Student: The target is a NERD domain-containing protein from Bacilli: MLQVLTATEKQPVKQQTKKLFRVKEEVMKAPTCYTDRLVENIRQTCRFDWMMIEHVKLGDDLVHYVLVGPKGVFLIQLNRTPAPVHMTNRECRTETSMGWKQVYPHPVTELERMTKQVRSRLKKECNQAIPVYSFLIFPETERLKLERIKANCGDSFALVDQVINKTNLETLTEPLVKQIAYYCSERQVHK

The starting minibinder has 64 residues: MLKRLQRHFKRILREAKSLEEMGFKLSQLLFFVREFKKTSTEKREYKRLERRVLRAMREVKAAS

This is the structural model for those sequences.
């Protein structure tokens, strides 16, 4: 489910946050404590002029979370597998009862393809280039082992916070942030 | 922007498949109507749209 987040000290956070942060129960629903951690991370990282929209359909891609703020657009894709995951720049494997099984296509390749498409779509919408960053998060994996992965991959939303804090350039104005957030909201999927 | 928001309002009413979906999407639309009103020179038109969205939301709640 897609939500819009505005984090300001002047806005009643409890009422708006409650609607914006709830994830509808579906096959891929995160645990309750997981949802609370996401909210807390966003409150600490994305105060003031940031918004989060859930389940945005951009072309053929369903993006699980989109964060929009002064530093750019941050795309977050989740893989909720509980299984151990081992990923190198050449292959991705998950452990099953039948042994290690390859995942096709490579999740990072798919993440990069999606990021490129979103960047193109936002350039058309905004008539200017928009900084777009993407993340592949395995929040429920028993163990994530990454070797030689340059993309932002991890097992925790803390990675998103870290990257946002390391991003120093703030090129998006408040009107542009609102425009992008609205564009995403228009494409929000509801069950 | 105003025309885009107006078209979006009509699309929600036409295409939502449940009262729950309609209520959710109207709530999100209301947020953006209010945000874009803050910087618009067409405040009377935005206020009119805001009232229509609020009325629709009340009707959805009453029907639930």
């Amino acid at each position: 489910m897609l939500q819009v987040l505005t984090a300001t000290e002047k806005q009643p956070v409890k009422q708006q946050t409650k609607k914006l942060f709830r994830v509808k129960e579906e096959v891929m629903k995160a645990p309750t404590c997981y949802t609370d951690r996401l909210v807390e991370n966003i409150r600490q990282t994305c105060r003031f002029d940031w918004m989060m929209i859930e389940h945005v359909k951009l072309g053929d891609d369903l993006v699980h979370y989109v964060l929009v703020g002064p530093k750019g657009v941050f795309l977050i894709q989740l893989n909720r597998t509980p299984a151990p995951v081992h990923m190198t720049n050449r292959e991705c494997r998950t452990e099953t009862s039948m042994g290690w099984k390859q995942v096709y296509p490579h999740p990072v390749t798919e993440l990069e393809r999606m990021t490129k498409q979103v960047r193109s779509r936002l350039k058309k919408e905004c008539n200017q280039a928009i900084p777009v960053y993407s993340f592949l998060i395995f929040p429920e994996t028993e163990r994530l082992k990454l070797e030689r992965i340059k993309a932002n991959c991890g097992d925790s939303f803390a990675l998103v916070d870290q990257v946002i804090n390391k991003t120093n350039l703030e090129t998006l104005t408040e009107p542009l942030v609102k425009q992008i957030a609205y564009y995403c909201s228009e494409r929000q999927v509801h069950k | 922007m105003l025309k885009r928001l107006q078209r979006h309002f009509k699309r929600i009413l036409r295409e939502a498949k449940s009262l729950e979906e309609m209520g959710f999407k109207l709530s999100q639309l209301l947020f953006f109507v209010r945000e874009f009103k803050k910087t618009s020179t067409e405040k009377r038109e935005y206020k009119r749209l805001e009232r229509r969205v609020l009325r629709a939301m009340r009707e959805v709640k009453a029907a639930s």

Where do they meet?

Tutor: The binder's first two helices lie against the target's helical residues from Glu174 to Glu186, a loop carrying Gln188 and His190, and strand residues including Met51. All structures and outcomes here are computer predictions, not measurements.

Student: What does H8R do in helix 1?

Tutor: His8 hydrogen-bonds to target Tyr182 and rests against it and Glu186. With arginine, the design ranks lower than the start, which remains our template, the best design so far. No reliable pose emerges, so the cause is unclear.

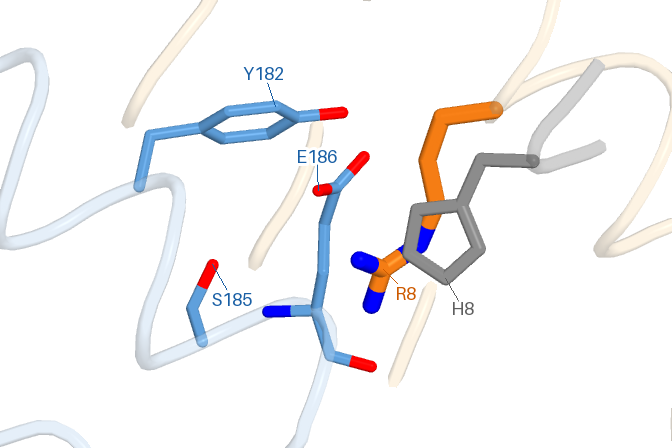
H8R is shown near target Tyr182, Ser185 and Glu186, with the old side chain gray, the new one orange and target residues blue. Here and below, any dashes link polar atoms that lie close in one sampled model; the discussion ignores those that don't recur across predictions.

Student: And L5M+H8R+K25R?

Tutor: Like His8, binder Leu5 touches target Tyr182, while Lys25 in helix 2 grazes target Gln188 and His190. This is a better predicted binder and becomes the template. In a shifted pose, Met5 keeps target Tyr182, Arg25 meets His190, and Arg8 lies along Tyr182 and Glu186 while hydrogen-bonding to Ser185. Binder Arg11 loses its salt bridge to Glu186. Since H8R alone ranks lower, arginine's value apparently depends on its companions.

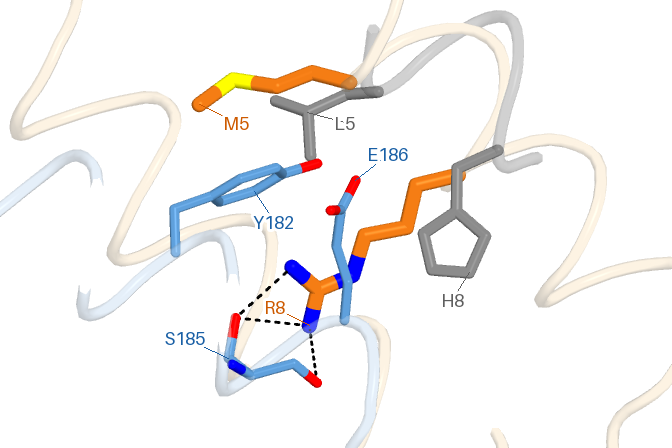
H8R and L5M appear beside target Tyr182, Ser185 and Glu186.

Student: What about M1Q+Q28R+E35D?

Tutor: Met1, in a loop, touches target Tyr182. In helix 2, Gln28 hydrogen-bonds to target Gln188, and Glu35 lies against target Lys178. Computed binding goes down sharply, with no dependable pose to tell the substitutions' effects apart.

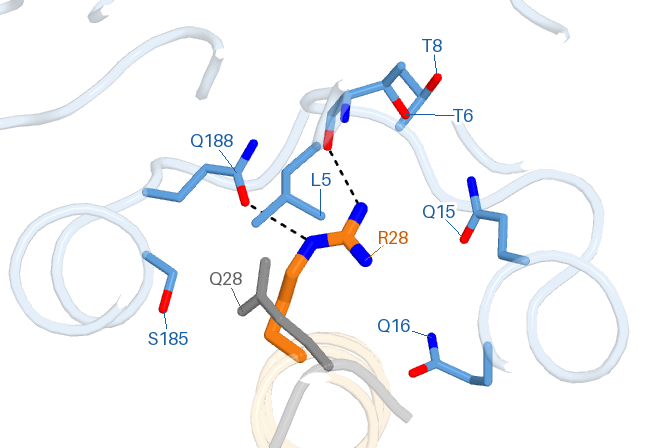
Q28R is drawn with target residues including Ser185 and Gln188.

Student: How does F32L fare in helix 2?

Tutor: Phe32 nestles among target Leu5, Met51, Ala181, Tyr182 and Ser185. The variant is expected to be a much weaker binder. The pose moves, leaving Leu32 against target Leu20 and Tyr182. Leucine probably cannot fill this largely hydrophobic patch as the broad ring does.

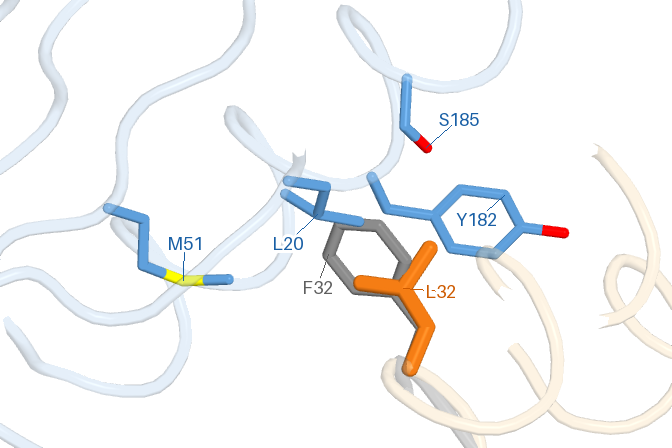
F32L is shown near target Leu20, Met51 and Tyr182, with the old binder laid onto the new pose.

Student: What happens with R8M?

Tutor: Arg8 contacts target Tyr182 and Glu186 and hydrogen-bonds to Ser185. Methionine ranks lower. It touches only Glu186 in a shifted pose, and binder Phe36 also leaves Tyr182. Reduced coverage of that target ring may be the cost.

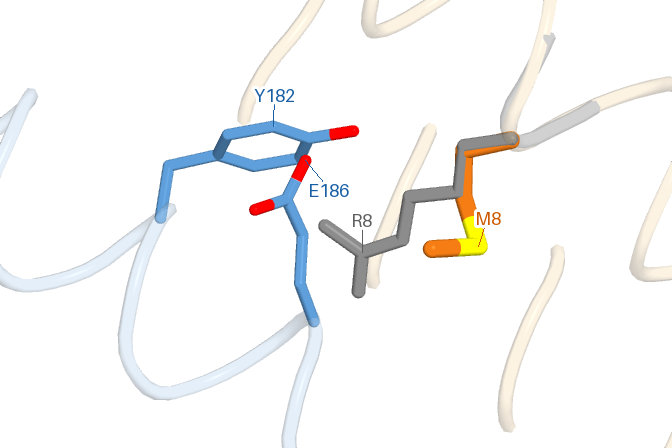
R8M appears by target Tyr182 and Glu186, with the old binder laid onto the new pose.

Student: And F32D?

Tutor: This replaces the ring between target Met51 and Tyr182, giving a far poorer predicted binder. There is no trustworthy pose, but burying a charge in that greasy patch is likely costly.

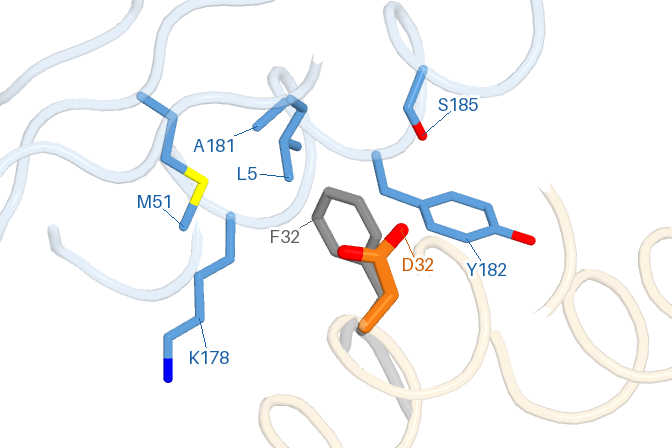
F32D is overlaid on the earlier pose near target Met51, Ala181 and Tyr182.

Student: What comes of K17Y+F31V+E35Q?

Tutor: Lys17, in a loop, has no lasting target contact. Phe31 in helix 2 touches target Gln3 and Met51, and Glu35 meets target Lys178 near the like-charged Glu174. The design ranks far lower. Tyr17 stays free, Val31 only brushes Gln3, and Gln35 hydrogen-bonds to Gln3 and, through its backbone, Lys178. Lost aromatic packing may outweigh the new bonds, though this round isolates no substitution.

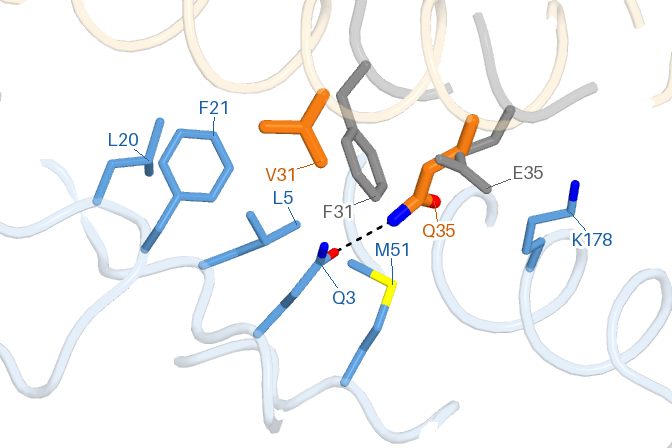
E35Q and F31V are shown with target residues including Gln3, Met51 and Lys178.

Student: How about M1I+R4L+R8S?

Tutor: Met1 and Arg8 both touch target Tyr182, and Arg4 in helix 1 forms salt bridges with target Glu125 and Glu186. Computed binding goes down steeply, and the pose is uncertain. Removing positive charges beside those glutamates plausibly contributes.

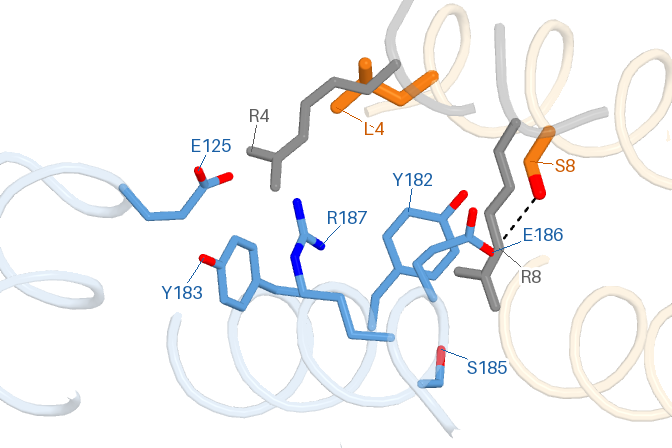
R8S and R4L appear near target Glu125, Tyr182 and Glu186.

Student: What does E21D do in helix 2?

Tutor: Glu21 leans on target His190. Aspartate makes a poorer predicted binder. It hardly reaches His190, and binder Arg8 loses its packing against target Ser185. With charge unchanged, length seems to matter.

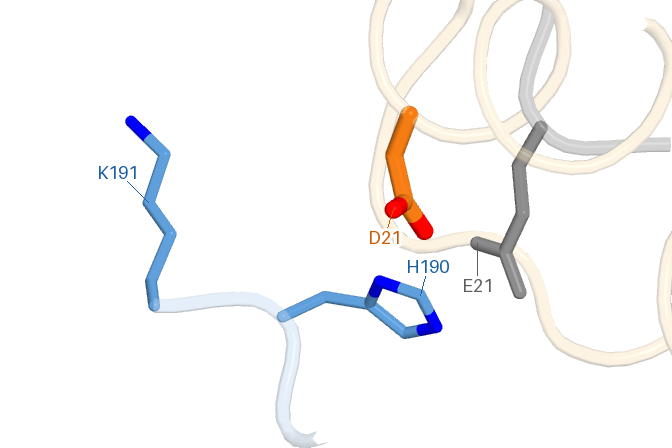
E21D is drawn beside target His190 and Lys191.

Student: And R4P+R25Y+F32T?

Tutor: Arg4 pairs with the target glutamates, Arg25 touches target His190, and Phe32 fills the hydrophobic patch. This design ranks much lower and has no reliable pose. Proline may disturb helix 1 and threonine may underfill the patch, but their shares are unknown.

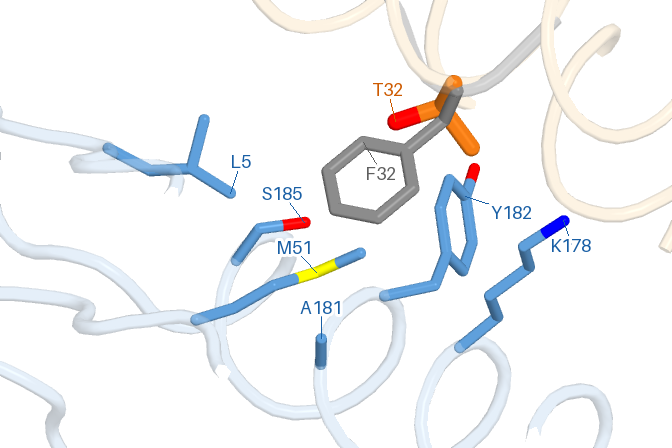
F32T is overlaid on the earlier pose near target Leu5, Met51 and Tyr182.

Student: Where does K17E+L29M+F32I land?

Tutor: Lys17 is off the interface, Leu29 in helix 2 skims target Tyr182, and Phe32 spans the patch beside it. A much weaker binder is expected, again without a dependable pose. That fits a need for the Phe32 ring, although the other substitutions could contribute.

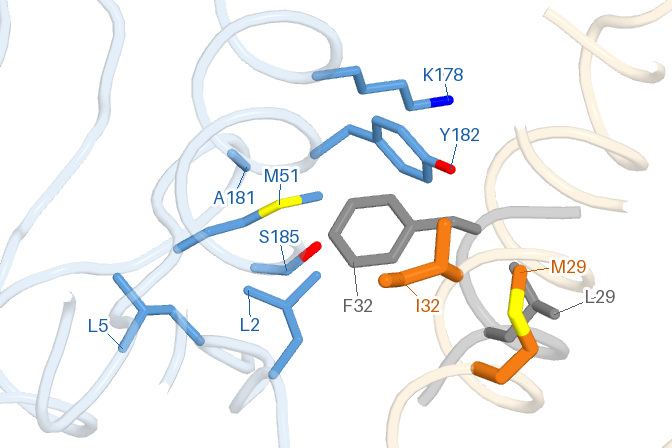
F32I and L29M are shown near target Leu5, Met51 and Tyr182.

Student: What about E20D+E21I+Q28L, all in helix 2?

Tutor: Glu20 has no stable contact, Glu21 touches target His190, and Gln28 hydrogen-bonds to target Gln188. Computed binding goes down a long way. Asp20 stays free, Ile21 keeps His190, and Leu28 rests on target Ser185. Leucine cannot make the Gln188 bond, one possible cause; binder Arg4 also loses its salt bridge to target Glu186.

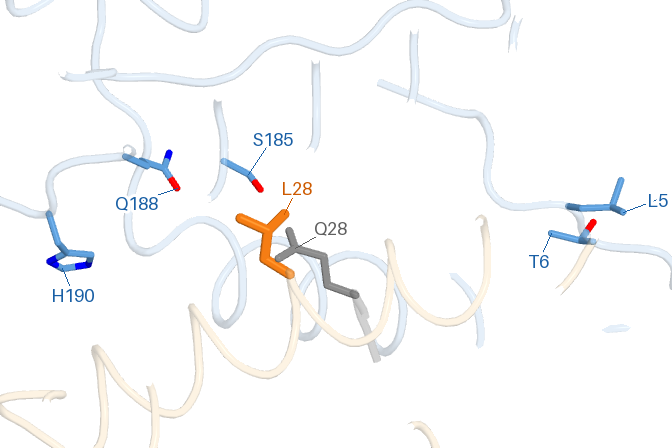
Q28L appears with target residues including Ser185, Gln188 and His190.

Student: How does R8Y fare?

Tutor: Arg8 lies along target Tyr182 and Glu186, hydrogen-bonded to Ser185. Tyrosine ranks higher, and this design becomes the template. Tyr8 keeps Tyr182 and Glu186 but gives up Ser185. As the pose shifts, binder Arg4 trades its Glu186 salt bridge for packing against Tyr182 and Glu186, and binder Arg25 leaves target His190 to hydrogen-bond with the Gln188 backbone. The gain may come from this overall reseating.

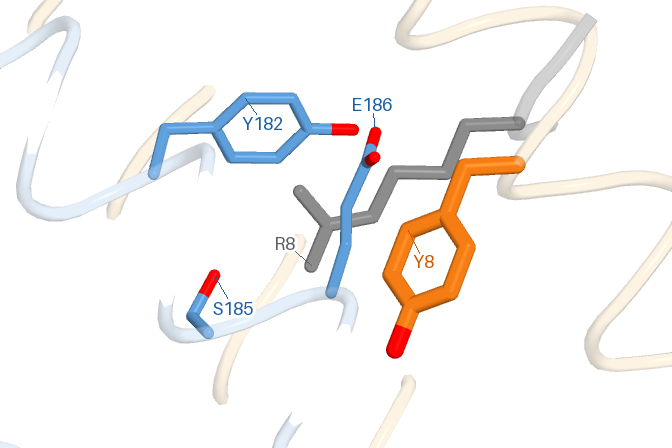
R8Y is drawn beside target Tyr182, Ser185 and Glu186.

Student: And Y8R+F24E+S27Q?

Tutor: Tyr8 touches target Tyr182 and Glu186. In helix 2, Phe24 covers target Thr6, Ala7, Gln188 and His190, while Ser27 has no steady partner. The result is a far poorer predicted binder. Arg8 regains its bonds to target Ser185 and Gln27 reaches target Phe21, but Glu24 loses the ring's contacts and approaches target Glu9, which probably repels it.

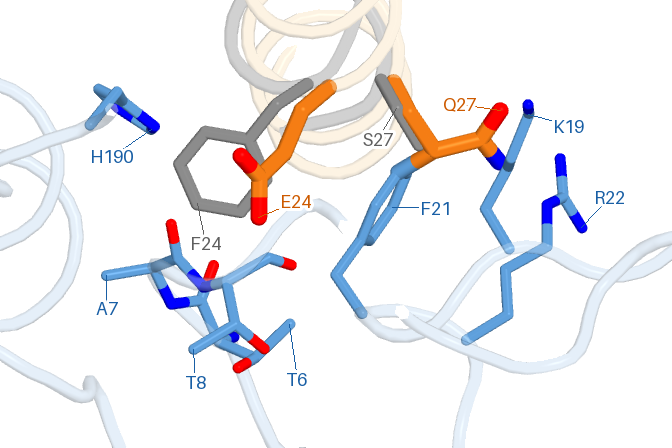
F24E and S27Q appear near target Thr6, Ala7, Phe21 and His190.

Student: What does F24E do alone?

Tutor: Phe24 bridges the target loops bearing Thr6 and His190. Computed binding goes down, though less than in the previous round. Glu24 retains only His190, suggesting that a broad ring covers these loops better than a carboxylate.

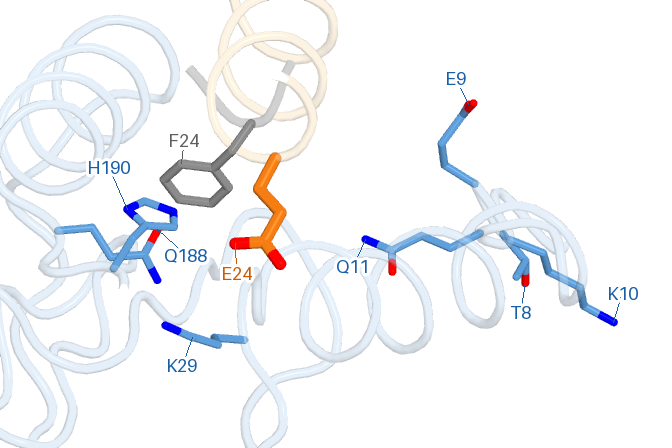
F24E is shown with target residues including Glu9, Gln188 and His190.

Student: What happens with Y8W+L19I+E35R?

Tutor: Tyr8 sits against target Tyr182 and Glu186, Leu19 in helix 2 makes no lasting contact, and Glu35 now forms a salt bridge with target Lys178. The design ranks far lower, with no trustworthy pose. Tryptophan may be too bulky, or arginine may repel Lys178.

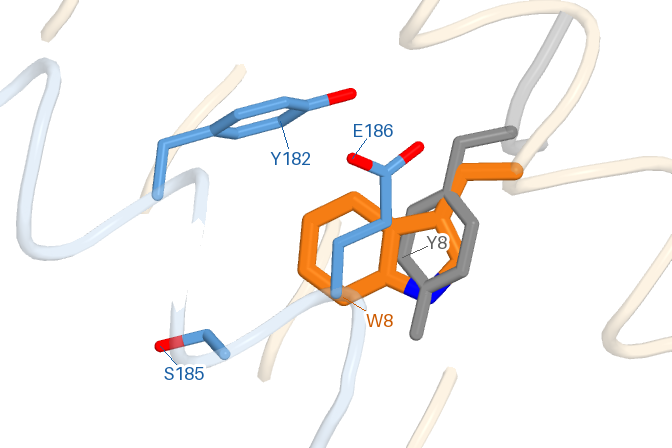
Y8W appears beside target Tyr182, Ser185 and Glu186.

Student: Which design is best overall?

Tutor: The one carrying L5M+H8Y+K25R, a far better predicted binder than the start: MLKRMQRYFKRILREAKSLEEMGFRLSQLLFFVREFKKTSTEKREYKRLERRVLRAMREVKAAS

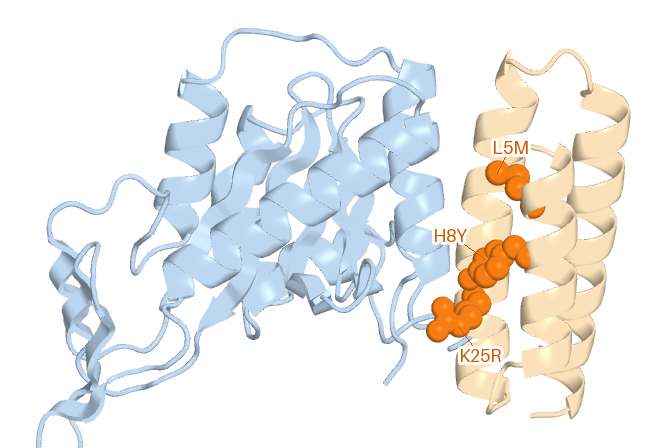
The final complex shows the target in pale blue, the binder in pale orange and side chains that differ from the start as orange spheres.

Student: So what does this target want?

Tutor: The predictions favor aromatic rings on helix 2: Phe32 in the patch between target Met51 and Tyr182, and Phe24 across the loops. On helix 1 they favor Tyr8, which joins Met1, Arg4 and Met5 around target Tyr182. Binder position 21 does better with glutamate's reach toward target His190 than with aspartate.

The favored design also has Phe31 against target Met51, Arg25 and Gln28 hydrogen-bonding to target Gln188, and Glu35 paired with target Lys178, though these positions change only in combinations. Avoid shrinking Phe32, putting an acid in place of Phe24 or Phe32, or assuming that new hydrogen bonds will repay lost packing.